Designing a helical minibinder against a Kazal-type inhibitor

A binder for this site has to satisfy two kinds of chemistry at once. The target, serine peptidase inhibitor, Kazal type 4, from ray-finned fish (Actinopterygii), presents a loop in which hydrophobic side chains lie among polar backbone groups, alongside a short strand and a helix carrying charges of both signs. Covering hydrophobic surface is generally favorable, but burying a polar group strips it of water, a cost best repaid with a new hydrogen bond. All structures and binding outcomes described here come from computed interfaces, and none has been checked by experiment.

The target sequence is: MSTGVLLFGLLLLLTSGAEGSYGSTRTPVCAELAEILACPMNLAPVCGSDGNTYANECLLCVERLRTKSEILITRDGGC

The starting design, an 85-residue minibinder, is: DGEKLKKVKLIAKIHKKHAAYYKEKLPPKEAEKIIATAAKTMKHIMLDILNEEDVEEEEKKEIEKAIKEFDEYNKKVFEELKKRN

The binder meets the site with its first two helices and the loop between them. Each variant is made from, and compared with, the best design so far, called the template.

The first variant carries H18L. In binder helix 1, H18 hydrogen-bonds to the backbone of target C39 and rests against target M41. Predicted binding is greatly reduced, and the complex cannot be modelled with confidence. Leucine offers hydrophobic surface but has neither the flat shape nor the polar nitrogens of histidine, and either may matter beside the loop backbone.

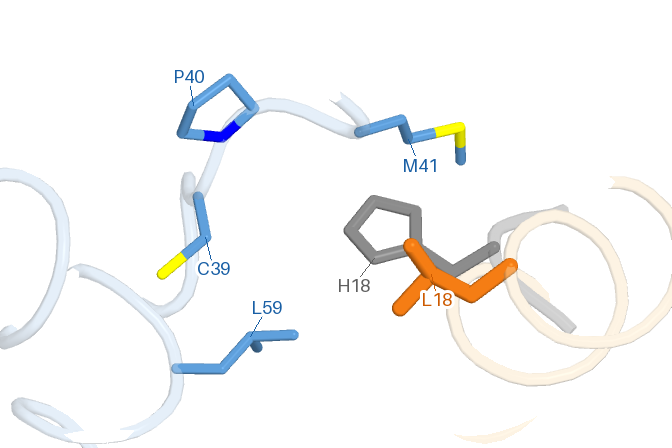
H18L is shown with the old side chain in gray, the new one in orange, and target C39, P40, M41 and L59 in blue. In every panel, a dashed line is a polar contact in that particular model; the discussion ignores those that don't recur across predictions.

The mutation K17R alters the neighboring binder lysine, which only grazes target M41. Predicted binding is essentially unchanged, and the template keeps K17. Arginine makes the same marginal contact, so the site appears indifferent to which long cationic side chain sits here.

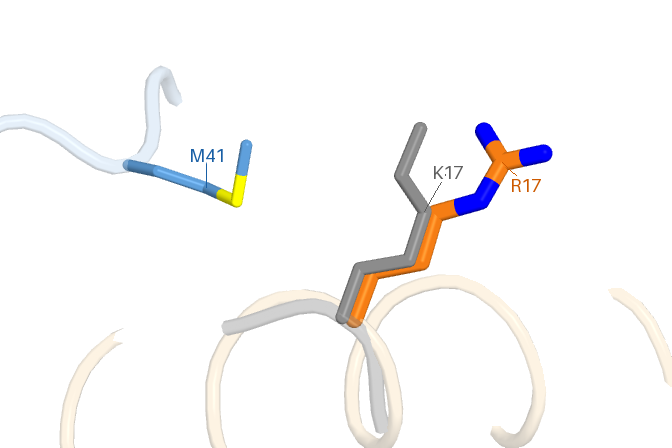
K17R is shown beside target M41.

In binder helix 2, I34 lies against target T53 and A55. Its mutation to methionine, I34M, is predicted to impair binding severely. No reliable bound arrangement emerges. One plausible reading is that the helix approaches the target too closely here to accommodate a longer side chain.

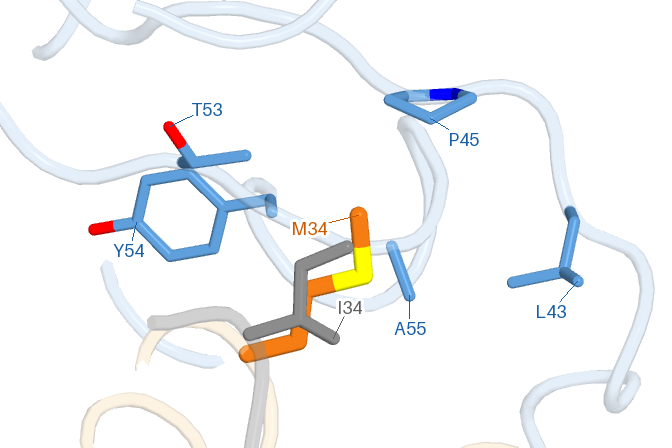
I34M is shown with target L43, P45, T53, Y54 and A55.

The next variant combines Y22F and T41S. Binder Y22 hydrogen-bonds to the backbone of target M41 and contacts target M41, L43 and A55, while binder T41 touches and hydrogen-bonds to target E63. Predicted binding is sharply reduced, with no dependable model of the complex. The mutations remove a hydroxyl and a methyl group, respectively, and this variant alone cannot apportion the loss.

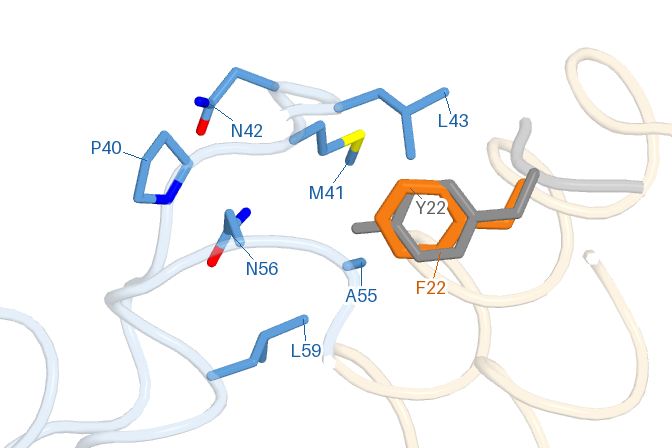
Y22F from the double variant is shown with target residues including M41, L43 and A55.

Y22F is then made alone, at the same tyrosine that bonds to the target M41 backbone. It too is predicted to impair binding severely and leaves the binder's placement uncertain. This mutation is thus sufficient for a large loss without T41S. Since phenylalanine retains the ring, the missing hydroxyl and its hydrogen bond are the likely cause.

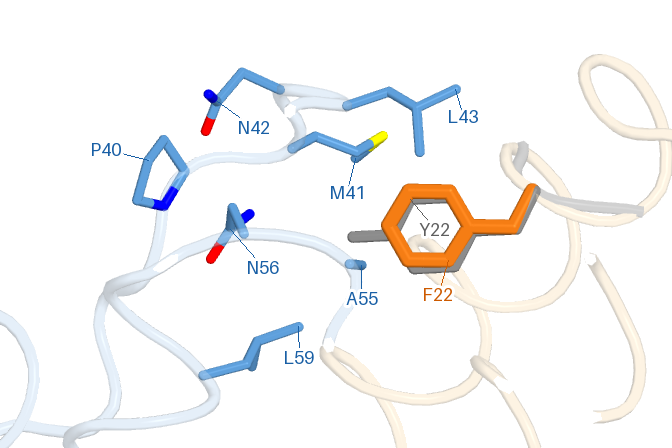
The single mutation Y22F is shown near target M41, L43, A55 and L59.

Another variant pairs I34M with I45A, both in binder helix 2. I34 contacts target T53 and A55, and I45 contacts target L37 and R66. Predicted binding is greatly reduced, and no trustworthy complex results. Alanine offers much less hydrophobic surface, but I34M already causes a large loss alone, so the only lesson about I45A is that it provides no rescue.

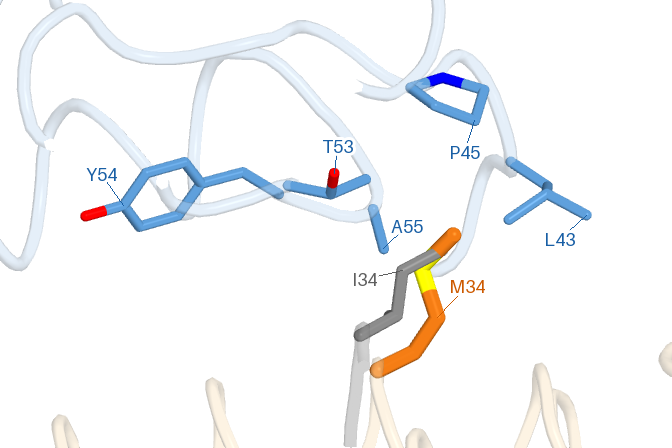
I34M from the paired variant is shown with target T53, Y54, A55 and their neighbors.

Y21L replaces a tyrosine in binder helix 1 that covers target M41 and L43. The mutation is predicted to impair binding. Leucine only brushes M41 and no longer contacts L43, suggesting that the breadth of an aromatic ring helps to span these two hydrophobic side chains.

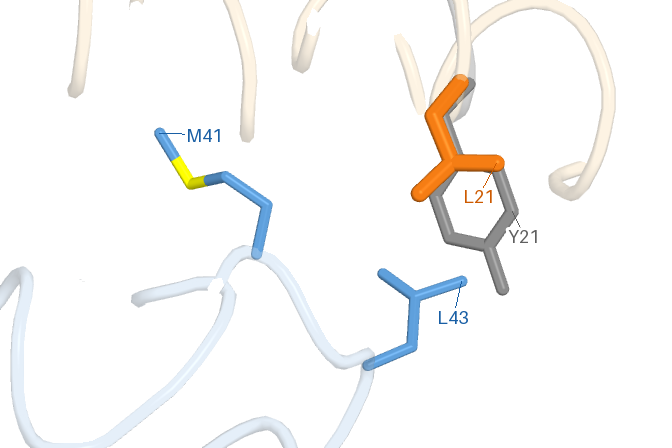
Y21L is shown with target M41 and L43.

I34V shortens the binder isoleucine that rests on target T53 and A55 by one carbon. Predicted binding is improved, and this variant becomes the template. Valine keeps both contacts. Taken with the methionine result, this suggests that a compact, beta-branched side chain lets helix 2 settle more comfortably against the target strand.

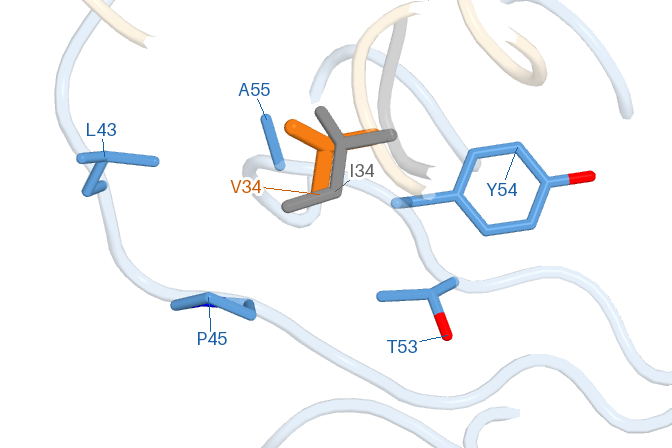
I34V is shown with target L43, P45, T53, Y54 and A55.

Y22W changes the binder tyrosine that bonds to the backbone of target M41 and lies against target M41, L43 and A55. The mutation is predicted to improve binding and joins I34V in the template. Tryptophan preserves the backbone hydrogen bond, presumably through its indole NH, and now packs against target L43, A55 and L59. The larger ring seems to reach additional hydrophobic surface while still satisfying the loop backbone.

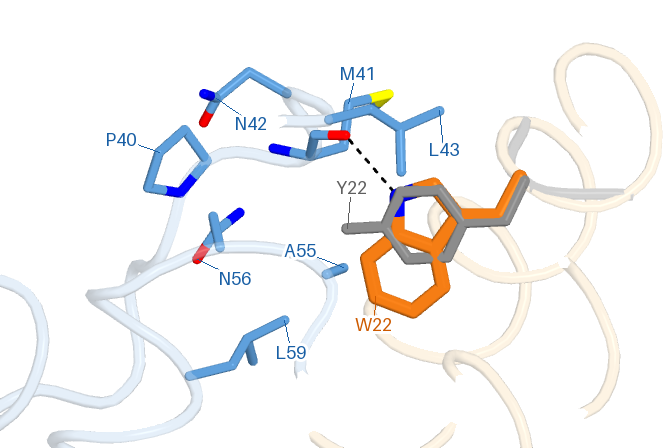
Y22W is shown among target residues including M41, L43, A55 and L59.

Binder I14, in helix 1, makes only glancing contact with target L37. With I14F, predicted binding is greatly reduced. Phenylalanine touches L37 just as lightly, and binder H18 even gains a hydrogen bond to the backbone of target P40. These contacts do not explain the loss.

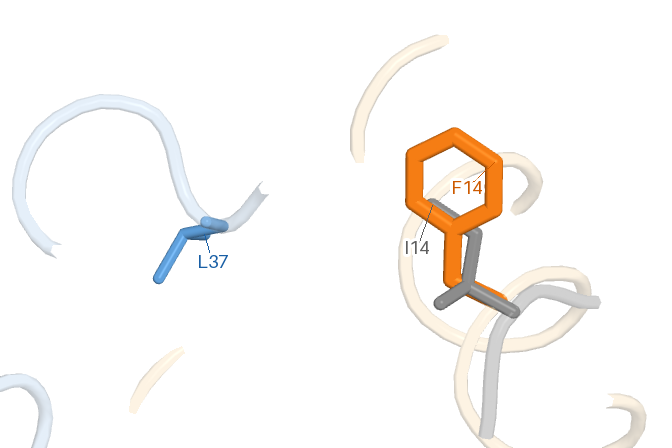
I14F is shown beside target L37.

L26W alters the binder's connecting loop, where L26 leans on target L43. It is predicted to impair binding strongly. Tryptophan retains L43 and also reaches target P45, so wider contact does not guarantee a better prediction. The bulky ring may be hard to fit into the turn, although the contacts themselves reveal no cause.

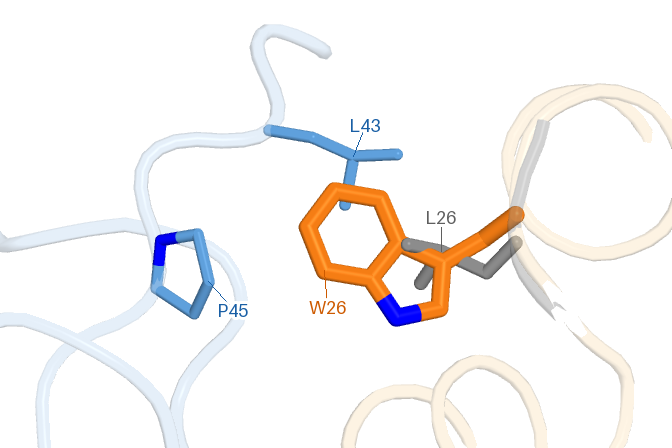
L26W is shown with target L43 and P45.

The mutations L26N and D48E are made together. Binder L26 contacts target L43, and binder D48, in helix 2, forms a salt bridge with target R66. Predicted binding is much reduced. Glutamate keeps the salt bridge and adds packing against R66, whereas asparagine scarcely reaches L43. Lost hydrophobic cover over L43 is a reasonable explanation, but neither mutation is tested separately.

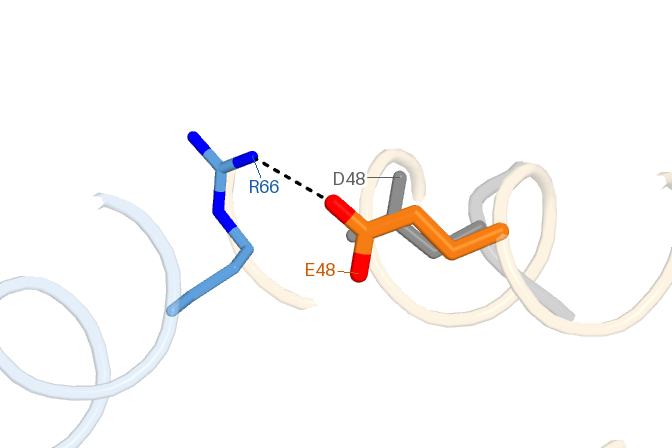
D48E is shown beside target R66.

H44R replaces a histidine in binder helix 2 that both lies against and hydrogen-bonds to target R66. Predicted binding is reduced. The new arginine leaves R66, forming a salt bridge with target E63 and touching target T67. Repulsion between the two arginines may drive this shift, and the new ion pair apparently does not compensate.

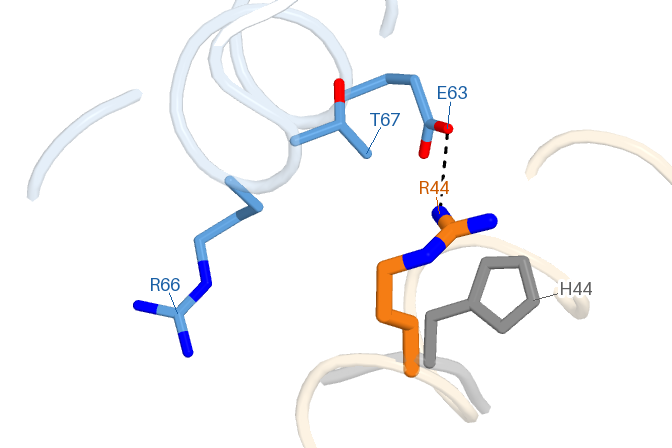
H44R is shown with target E63, R66 and T67.

T37H and H44Q change two positions along binder helix 2. In the template, T37 contacts target N52, T53 and Y54 and hydrogen-bonds to the T53 backbone, while H44 bonds to target R66. The pair is predicted to impair binding severely. H37 bonds to target N52 and touches target N52, Y54 and E63 but loses T53; Q44 touches R66 without a hydrogen bond. Binder K33 also loses target T53 and C79, and binder T41 loses target V62. Such distributed losses suggest a displaced helix, though neither mutation can be singled out.

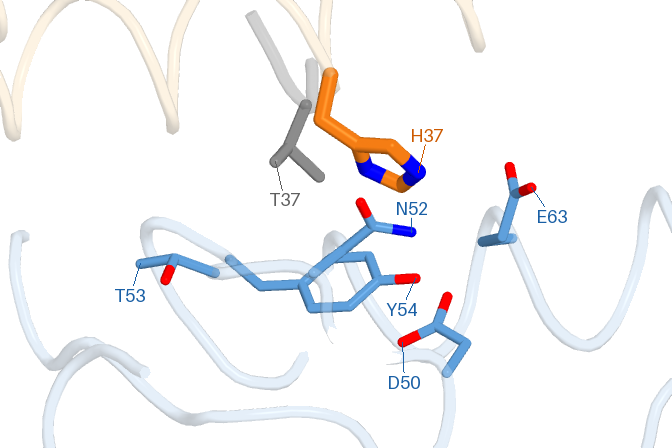
T37H is shown with target D50, N52, T53, Y54 and E63.

Binder M42, also in helix 2, sits at the limit of contact with target L59 and V62. The M42I variant has reduced predicted binding. Isoleucine makes no consistent contact with the target. The methionine's light touch may be useful, or branching may disturb the binder's own packing; the contacts cannot distinguish these possibilities.

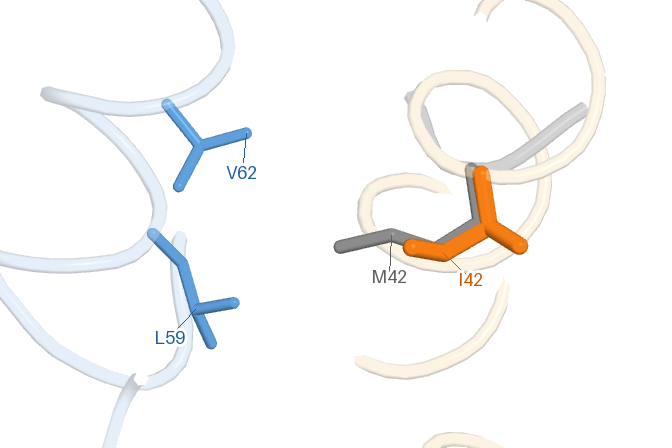
M42I is shown with target L59 and V62.

W22M exchanges the binder tryptophan that bonds to the target M41 backbone and contacts target L43, A55 and L59. Predicted binding is drastically reduced, and the binder cannot be placed reliably. Methionine has neither a ring nor a side-chain hydrogen-bond donor, so hydrophobicity alone appears insufficient here.

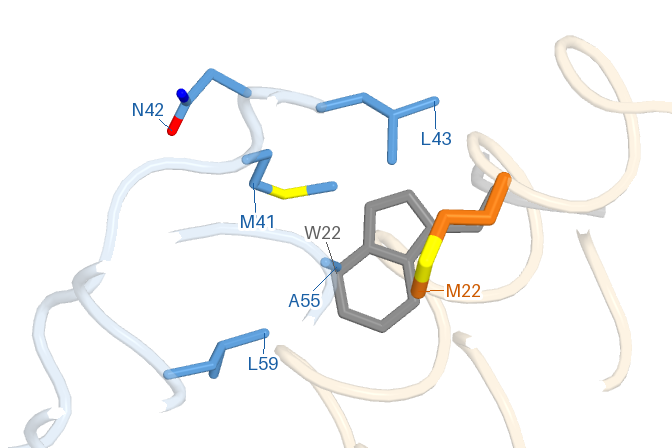
W22M is shown with target M41, N42, L43, A55 and L59.

I14R and K40R place an arginine in each of the two binder helices. Beforehand, I14 only skims target L37, and K40 only skims target N52. Predicted binding is improved, and both mutations enter the template. R14 hydrogen-bonds to the L37 backbone and lies against target A38, R40 hydrogen-bonds to N52, and binder K17 now rests on target M41. Long hydrogen-bond donors seem to turn marginal contacts into useful ones, although the gain can be assigned only to the pair.

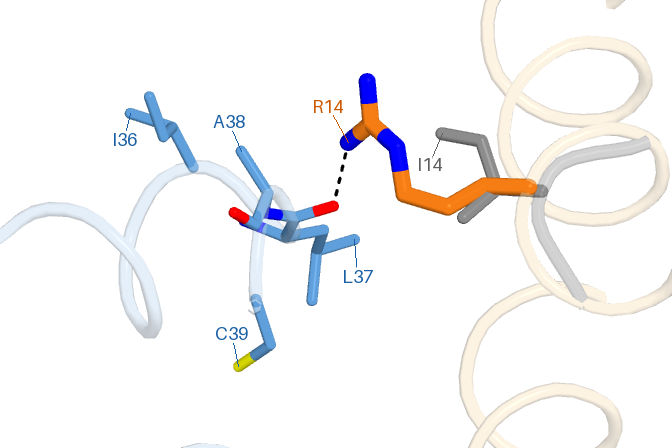
I14R is shown with target I36, L37, A38 and C39.

W22F puts a smaller ring in place of the binder tryptophan, which still bonds to the target M41 backbone and touches target L43, A55 and L59. The mutation is predicted to impair binding. Phenylalanine keeps those packing partners but loses the hydrogen bond, and binder K17 loses its contact with M41. As with Y22F, the result points to the value of a donor on the ring.

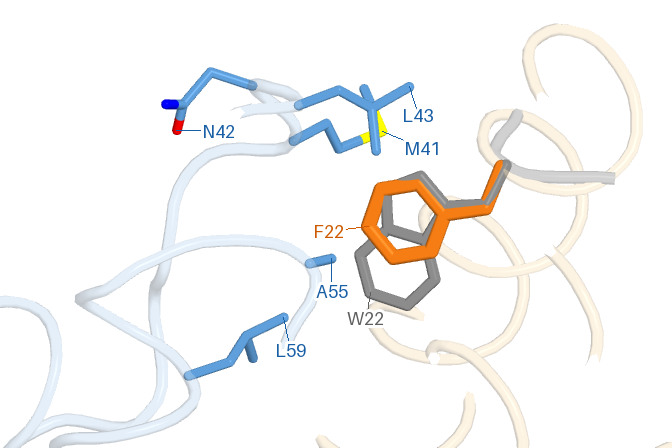
W22F is shown with target M41, N42, L43, A55 and L59.

R14S is combined with K33R. Binder R14 bonds to the backbone of target L37 and touches target A38, while binder K33, in helix 2, lies against target T53 and bonds to the backbone of target C79. Predicted binding is reduced. R33 reproduces the lysine's contacts, but S14 has no lasting contact with the target. Binder K17 loses target M41, and binder H18 gains a bond to the target P40 backbone. Lost reach at position 14 is the likelier cause, though it is not isolated.

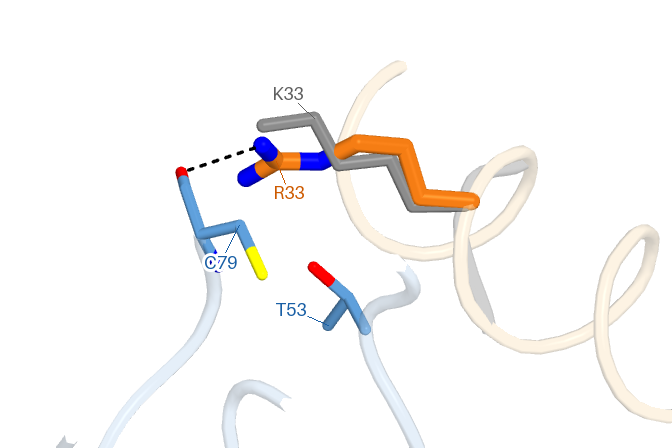
K33R is shown with target T53 and C79.

The best design overall carries I14R, Y22W, I34V and K40R. Its predicted binding is greatly improved over that of the starting design, and its interface is modelled with confidence.

Its sequence is: DGEKLKKVKLIAKRHKKHAAYWKEKLPPKEAEKVIATAARTMKHIMLDILNEEDVEEEEKKEIEKAIKEFDEYNKKVFEELKKRN

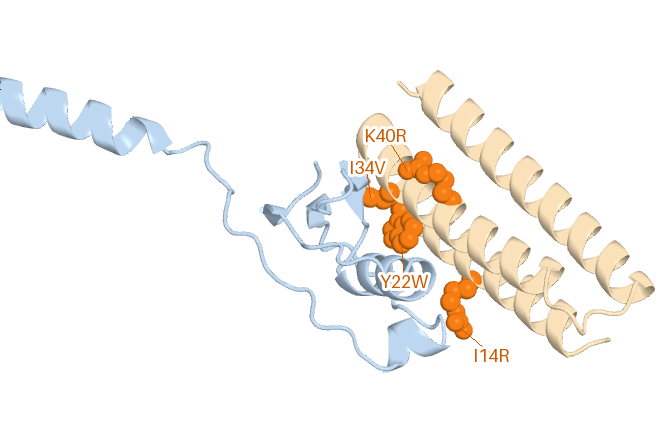
The final complex is shown with the target in pale blue, the binder in pale orange and the side chains that differ from the start as orange spheres.

Against the target loop, the predictions favor hydrophobic cover combined with hydrogen bonds to the backbone. Binder position 22 is the clearest case: it calls for an aromatic side chain that can donate to target M41, with tryptophan preferred to tyrosine. Around it, binder Y21 spans target M41 and L43, L26 covers target L43, and histidine is much preferred to leucine at position 18, even though its initial backbone bond is absent from the final model. Binder I11 and K25 add contacts whose importance is untested.

Along binder helix 2, the predictions favor compact residues facing the target strand, with valine at 34 and probably threonine at 37. Further along, histidine at 44 pairs with target R66, while the retained T41 bonds to target E63 and I45 packs against target L37 and R66. Arginines at binder positions 14 and 40, taken together, are favored for reaching the target L37 backbone and N52. The changes to avoid are loss of the donor at 22, methionine at 34, leucine at 21, isoleucine at 42, arginine at 44, and the large rings of phenylalanine at 14 and tryptophan at 26.